# A nanobody against a Streptomyces WhiB family regulator

Target sequence: MSETRGIATAQMPNWRTLAACADVVDPDVMFPKPSDAAGTARAKAVCSHCPVRDLCLADALADEGGKTKDRRHGVLGGLTPAQRYGLYNRLRMRQKKQAAA

Starting nanobody (VHH): QVQLQESGGGLVQPGGSLRLSCAASGSLGITIAWGWYRQTPGNQRELVATITITGITTYADSLKGRFTISRENAENTVYLQMNSLKPEDTAIYYCKYETLGDSDDYEDYWGQGTQVTVSS

A model of the two together, with the target as the first chain:
Amino acid sequence: MSETRGIATAQMPNWRTLAACADVVDPDVMFPKPSDAAGTARAKAVCSHCPVRDLCLADALADEGGKTKDRRHGVLGGLTPAQRYGLYNRLRMRQKKQAAA
Amino acid sequence: QVQLQESGGGLVQPGGSLRLSCAASGSLGITIAWGWYRQTPGNQRELVATITITGITTYADSLKGRFTISRENAENTVYLQMNSLKPEDTAIYYCKYETLGDSDDYEDYWGQGTQVTVSS
């Protein structure tokens, strides 16, 4: 009933309940094997219009920190473990370049 | 597929303030970062400020805290608050949107630019 601000604001301790994947009957849908291209596409499709996708991705990156790709799991924020590892490295290299300038 | 709409430029007196906005629409990929750049005639575009999906900001050293970049997550919009404007801030300001598309390709999109003129 209280709709005073955006869904993913600071007043949203349960923002994960708004995620598109919260409606998925089988939670393993979000954990396809790396070799399962169709499963990966299905998981990404769940995320594609998720209202909290960017928040989910930012939260996953913060939680995972510097983990290698094999220590990341599931499709989160529309990205696979390998893609999140790649994004982590890109963001880290951006910071290094900007600090050196 | 991605369109950027810049606004907020114009003519202002030295010491004045302006707030630039840039909104992204269309087939948005996953947002990586936003940036503001500026360009004067005969020079390359130079960095003004950036903000990443994780909220990390950077600024060109020459700005000395006069400019602030921010983003509005719900509206896919980035802002640049420019205070204490000087004639040397006169330039075309460009919005940059950095994204990761469905094909795992990083893509950069640029706005058409908005003119900021600080009269001496």
């Amino acid at each position: 009933m209280s709709e005073t601000r955006g869904i993913a604001t600071a007043q949203m301790p349960n923002w994960r309940t708004l995620a598109a994947c919260a409606d998925v009957v089988d939670p393993d849908v979000m954990f396809p094997k790396p070799s399962d291209a169709a499963g990966t596409a299905r998981a990404k499709a769940v995320c594609s219009h998720c209202p909290v996708r960017d928040l989910c991705l930012a939260d996953a990156l913060a939680d995972e920190g510097g983990k290698t790709k094999d220590r990341r799991h599931g499709v989160l924020g529309g990205l696979t473990p390998a893609q999140r590892y790649g994004l982590y490295n890109r963001l880290r290299m951006r910071q290094k370049k900007q600090a050196a300038a | 597929q991605v369109q950027l709409q810049e606004s907020g430029g114009g003519l202002v007196q030295p010491g004045g303030s302006l707030r630039l906005s840039c909104a992204a629409s269309g087939s948005l990929g996953i947002t990586i970062a936003w940036g503001w750049y500026r360009q004067t005639p005969g020079n390359q575009r130079e960095l003004v400020a950036t903000i990443t999906i994780t909220g990390i900001t950077t600024y060109a050293d020459s700005l000395k805290g006069r400019f602030t970049i921010s983003r509005e997550n719900a509206e896919n919009t980035v802002y640049l608050q420019m205070n204490s404007l000087k004639p040397e801030d006169t330039a075309i300001y460009y919005c940059k949107y950095e994204t990761l598309g469905d094909s795992d390709d990083y893509e950069d999109y640029w706005g058409q630019g908005t003119q900021v003129t600080v009269s001496s």

The site combines helical target residues, including R53, D54, L57, L61, Q83, L87, R90, L91 and R94, with a loop running from G77 to L79. Both chains are numbered sequentially, without an antibody numbering scheme. All structures and outcomes here are computed rather than measured, so real binding may differ.

Each round mutates the running best, initially the starting nanobody, and only an improvement is carried forward.

## The leucine surface and its rim

Problem: Suppose I32L is introduced in CDR1. What happens to predicted binding?

Solution: It decreases. Both side chains pack against target L87, so the contacts alone do not explain the loss. Leucine branches farther from the backbone, which may suit this spot less well.

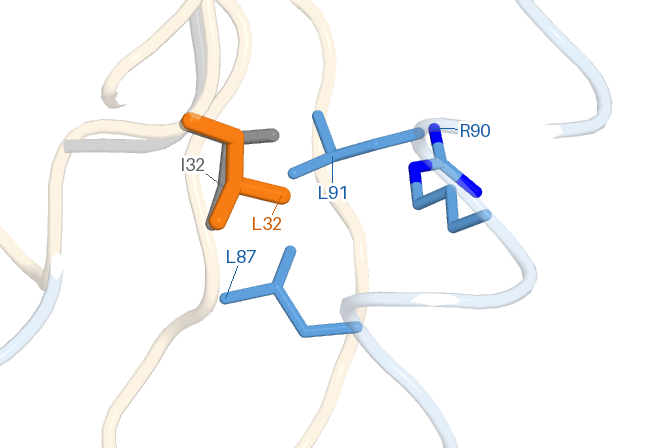
I32L beside target L87, R90 and L91, with the old side chain gray, the new one orange and target residues blue. Dashes in these pictures mark polar contacts in a single prediction; a bond that most other predictions lack is treated as absent in the text.

Problem: Does T50N in CDR2 hurt predicted binding?

Solution: No, it is essentially unchanged. Threonine only grazes target R94 and Q98, while asparagine hydrogen-bonds to R94. The new bond may merely replace one with water.

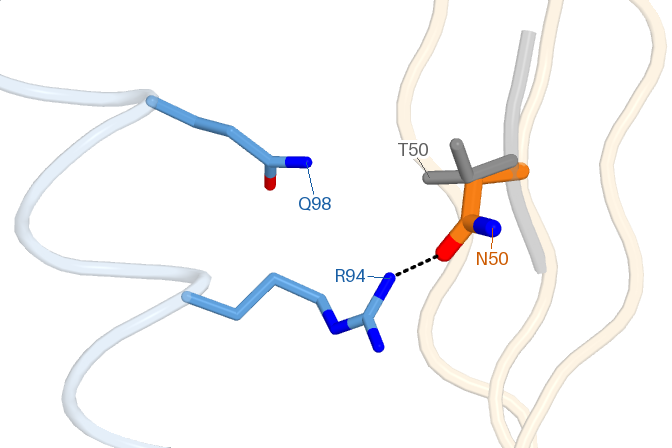
T50N with target R94 and Q98.

Problem: Does L100I in CDR3 improve predicted binding?

Solution: Yes, and it joins the running best. Both residues pack against target L79. Isoleucine branches next to the backbone and may fit that leucine more snugly or steady the loop.

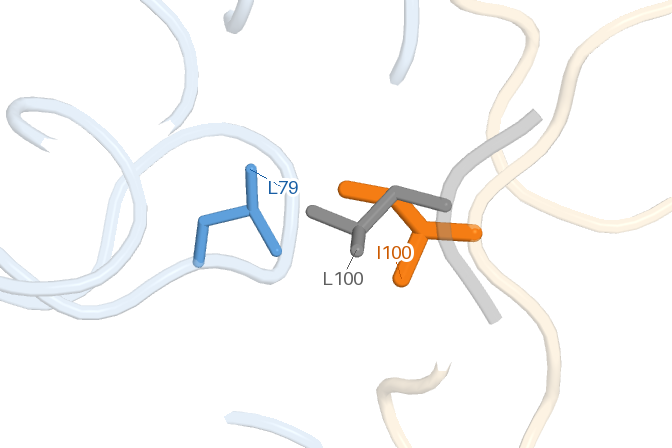
L100I with target L79.

## CDR2 and the CDR3 salt bridges

Problem: Tag Y59H/E98P as better, worse or a tie.

Solution: Worse, with a large predicted drop. Binder Y59 in CDR2 only brushes target Q98, whereas E98 in CDR3 forms a salt bridge with target R94. The variant cannot be placed reliably, so its contacts are unknown. Proline removes the charge and constrains the backbone, a plausible cause, though neither mutation is tested alone.

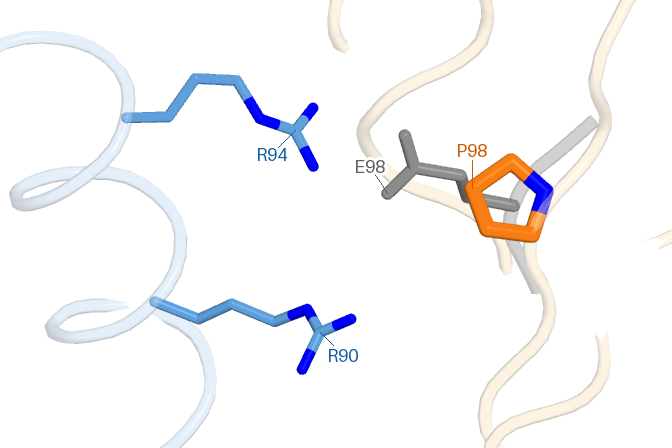
E98P with target R90 and R94, the variant laid onto the earlier design's pose.

Problem: Is I53V/T58N, both in CDR2, expected to bind better or worse than the running best?

Solution: Better; predicted binding improves, and both mutations are kept. Binder I53 packs against target D54 and L57, the smaller valine only against D54. N58 lies against target Q98, as threonine did. The pose shifts, and framework R71 gains a salt bridge with target D54. That may explain the benefit, but neither mutation can be credited separately.

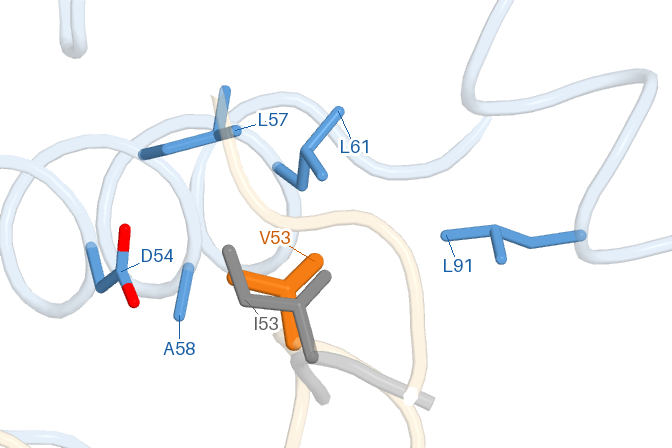
I53V with target D54, L57, A58, L61 and L91.

Problem: Suppose T57G/D104S is introduced. What happens to predicted binding?

Solution: It decreases. Position 57 in CDR2 has no lasting target contact either way. In CDR3, serine keeps the hydrogen bond from D104 to target Q83 but loses its salt bridge with target K44. The missing charge is a likely cause, although glycine could also loosen CDR2.

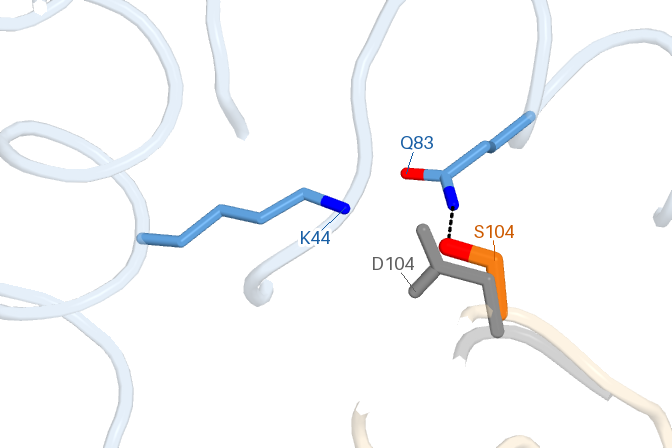
D104S with target K44 and Q83.

## Around target R90 and D54

Problem: Does Y106F in CDR3 hurt predicted binding?

Solution: Yes, severely. Tyrosine packs against target R90; phenylalanine also reaches G86 and L87, and the pose shifts. Binder E98 and D108 gain salt bridges with R90, and D104 packs against Q83. However, binder G29 loses its backbone hydrogen bond to target R53, T31 its hydrogen bond to D54, and T54 its packing on L61. The tyrosine hydroxyl may favor an orientation that keeps CDR1 and CDR2 seated.

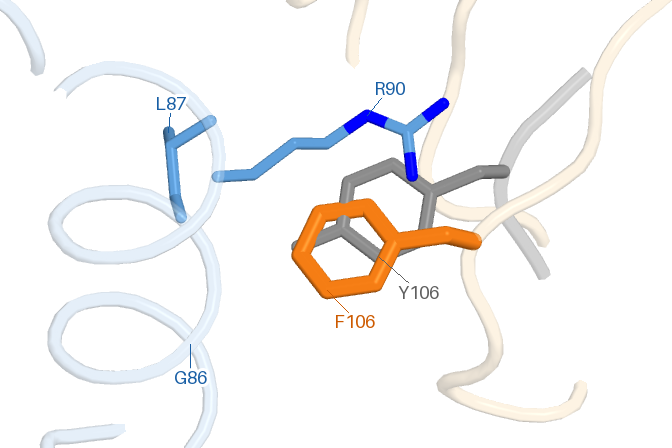
Y106F with target G86, L87 and R90.

Problem: Does Y106D improve predicted binding?

Solution: No, it is a large regression. Aspartate trades ring packing for a salt bridge with target R90. The pose moves, separating binder I30 from target G78, I100 from L79, and D104 from K44. Complementary charge apparently cannot replace the tyrosine's fit.

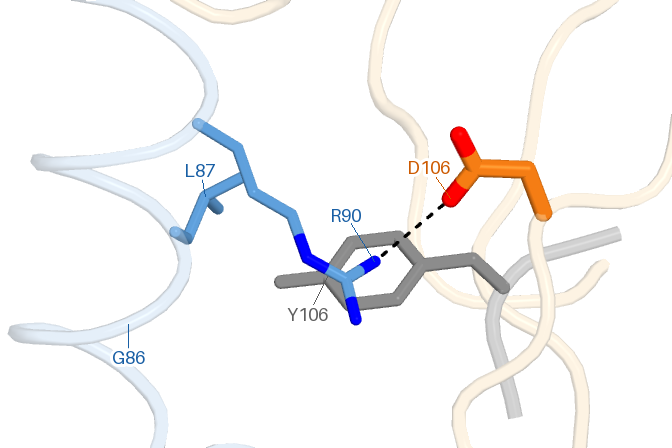
Y106D with target G86, L87 and R90.

Problem: Tag T31V/T57I as better, worse or a tie.

Solution: A predicted tie. Valine in CDR1 lacks the hydroxyl with which T31 hydrogen-bonds to target D54, while position 57 still makes no stable contact. The pose shifts, and binder G29 and D104 lose their links to target R53 and K44. The contacts do not explain why these losses are tolerated.

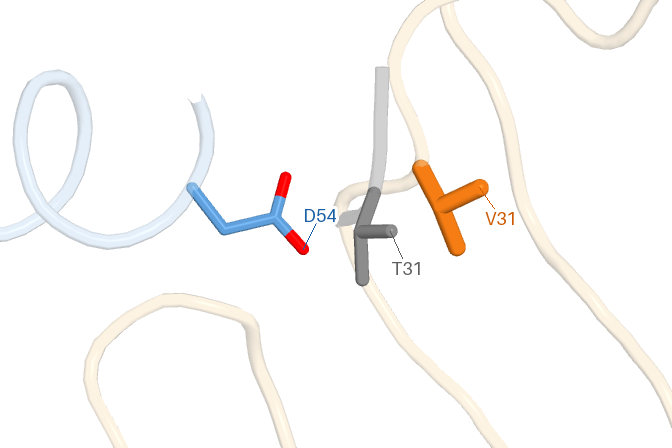
T31V with target D54.

Problem: Is D104E/Y106F expected to bind better or worse than the running best?

Solution: Worse; predicted binding drops. Glutamate keeps the charge but loses the salt bridge to target K44 and hardly reaches Q83. F106 again spreads from target R90 onto G86 and L87. In the shifted pose, binder E98 and D108 pair with R90, while the CDR1 hydrogen bonds to R53 and D54 disappear. Y106F is unfavorable alone, so the effect of D104E is uncertain.

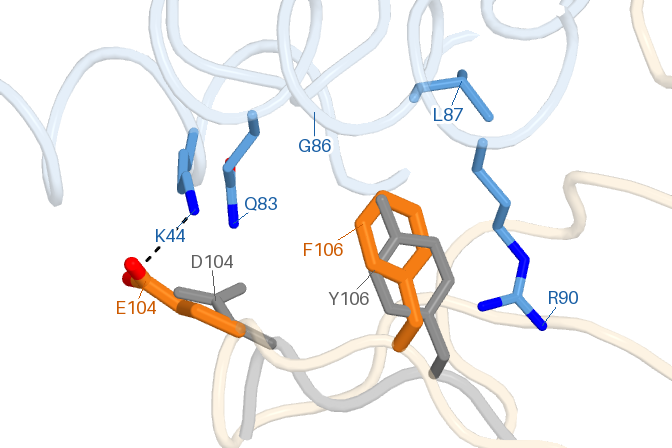
D104E/Y106F with target K44, Q83, G86, L87 and R90.

Problem: Suppose T31A is introduced. What happens to predicted binding?

Solution: It stays put. Alanine only skims target D54, and the pose shifts. Together with the valine variant, this suggests that the threonine's hydrogen bond is dispensable.

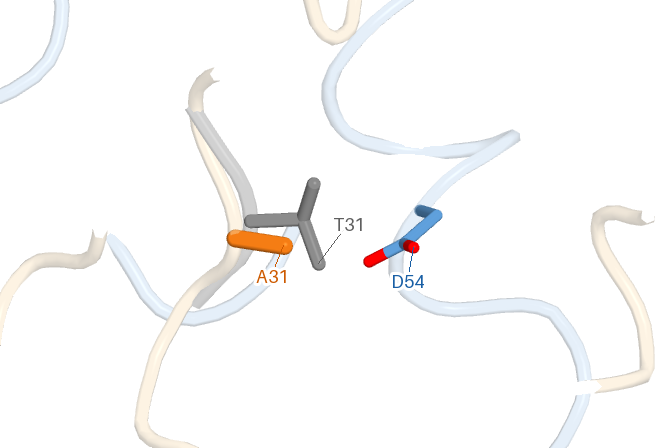
T31A with target D54.

Problem: Does G55Y/Y106F hurt predicted binding?

Solution: Yes. Tyrosine at CDR2 position 55 reaches target I7 and Q11, where glycine had no regular partner. F106 packs against target L87 as well as R90, and binder T31 loses its bond to D54. The drop is smaller than with Y106F alone, so the added packing may partly compensate.

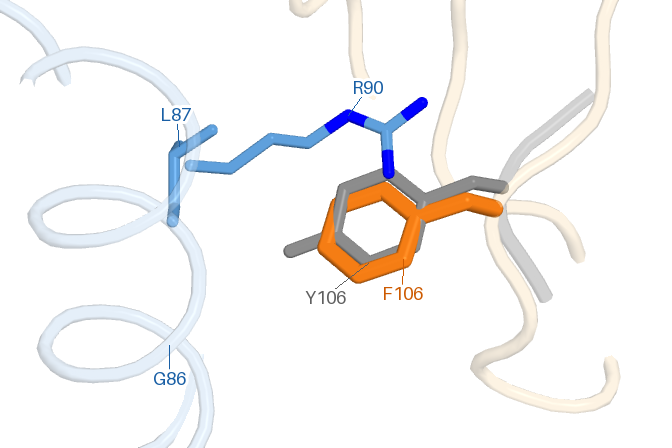
Y106F with target G86, L87 and R90.

## CDR1 and the neighboring loops

Problem: Does I30V/I56T improve predicted binding?

Solution: Yes, and both mutations enter the running best. In CDR1, valine retains the isoleucine's packing against target R53, G78 and L79. In CDR2, threonine gives up the contact between I56 and target Q95, and binder T31 also loses its bond to D54. These contacts do not account for the gain, and either mutation could be responsible.

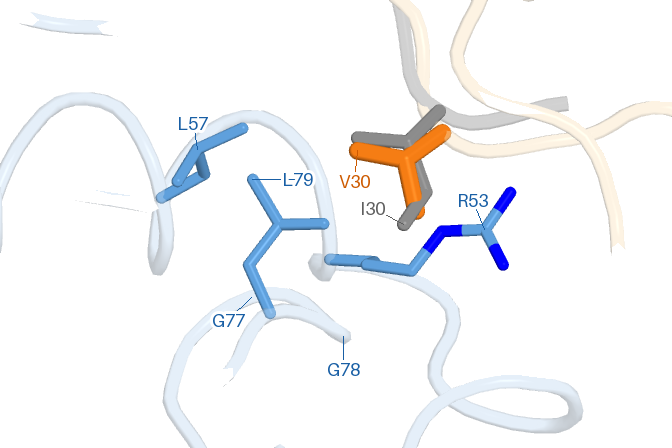
I30V with target R53, L57, G77, G78 and L79.

Problem: Tag A33N/Y106W as better, worse or a tie.

Solution: Worse, by prediction. Asparagine in CDR1 packs against target R94, which alanine only grazed, and tryptophan covers L87 as well as R90. As the pose shifts, binder I100 gains packing on L87, the G101 backbone bonds to Q83, and D102 replaces D104 as the partner of K44. Binder G29 loses its bond to R53. Replacing Y106 may again be the cause, but A33N could contribute.

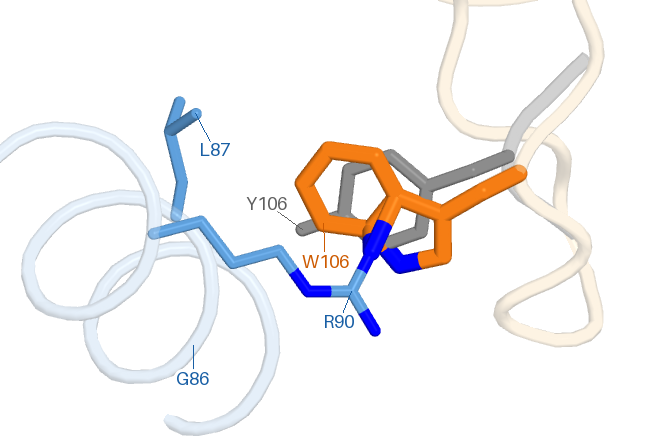
Y106W with target G86, L87 and R90.

Problem: Is E98D expected to bind better or worse than the running best?

Solution: Worse; predicted binding drops. The salt bridge with target R94 survives, but binder V30 stops packing against target R53. The shorter acid may hold its partner only at some cost to the fit elsewhere.

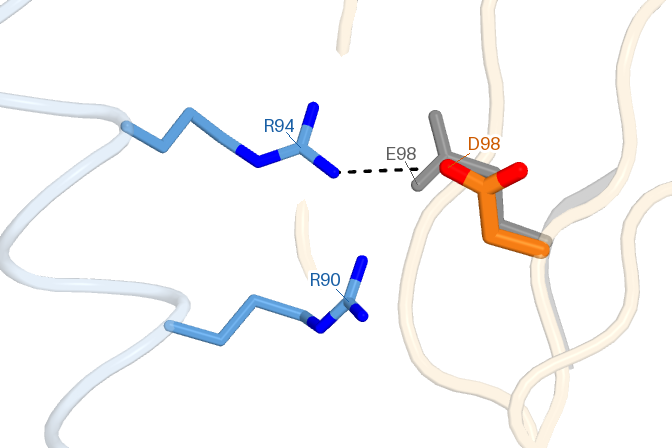
E98D with target R90 and R94.

Problem: Suppose I32V/E107D is introduced. What happens to predicted binding?

Solution: It stays level. Valine keeps the packing on target L87, neither acid at CDR3 position 107 holds a target contact, and binder T31 regains its bond to D54. Unlike leucine, valine shares isoleucine's branching, which may explain why it is tolerated.

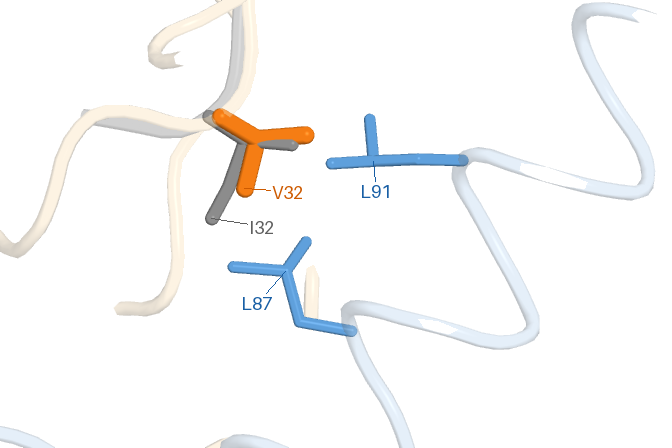
I32V with target L87 and L91.

Problem: Does G55Q hurt predicted binding?

Solution: No, it is essentially unchanged. Neither glycine nor glutamine engages the target consistently, so this position seems to have room to spare.

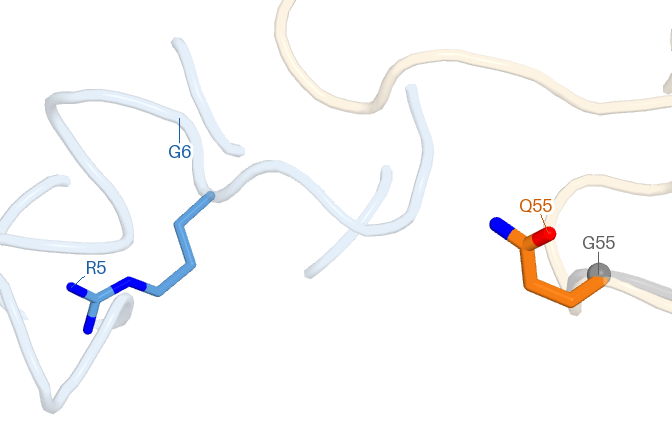
G55Q with target R5 and G6.

Problem: Does I32V/D105Y improve predicted binding?

Solution: No, it is neither better nor worse. V32 again rests against target L87, and binder T31 recovers its bond to D54. CDR3 position 105 has no persistent target partner as either residue, probably why so different a side chain is accepted.

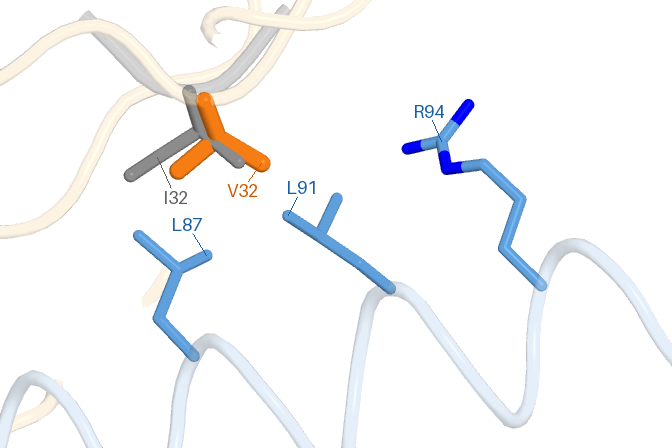
I32V with target L87, L91 and R94.

## What this target wants

The overall best carries I30V/I53V/I56T/T58N/L100I. It is predicted to bind far better than the starting nanobody, with a confidently modelled interface.

Final sequence: QVQLQESGGGLVQPGGSLRLSCAASGSLGVTIAWGWYRQTPGNQRELVATITVTGTTNYADSLKGRFTISRENAENTVYLQMNSLKPEDTAIYYCKYETIGDSDDYEDYWGQGTQVTVSS

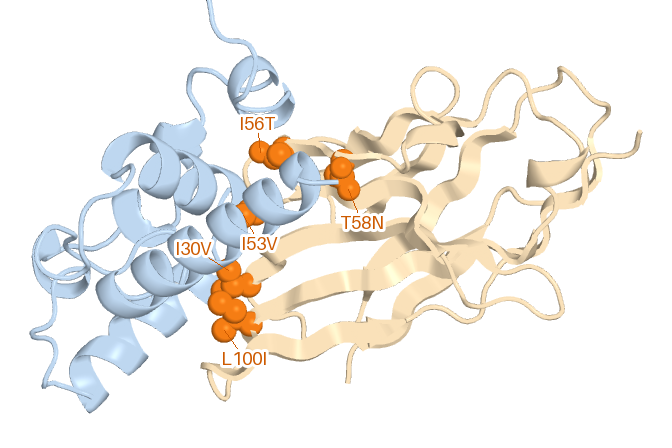
The final complex, with the target pale blue, the binder pale orange and side chains that differ from the start as orange spheres.

The predictions favor compact, beta-branched side chains against the target's leucines: binder V30 and I100 on L79, isoleucine or valine at 32 on L87, V53 on L57, T52 on L91 and T54 on L61. Of the retained mutations, only L100I shows its benefit in isolation.

Around this packing, the favored design pairs binder R71 with target D54, E98 with R94, and D104 with K44 and Q83. Binder N58 rests on target Q98, and the G29 backbone bonds to R53. Position 106 favors tyrosine against target R90, since every variant replacing it fares worse. Binder positions 31, 55, 105 and 107 appear more forgiving.

The predictions argue against leucine at 32, shortening E98 and replacing Y106, and less certainly against proline at 98 or removing the charge at 104. An added contact is no guarantee of better predicted binding, especially when it disturbs the rest of the interface.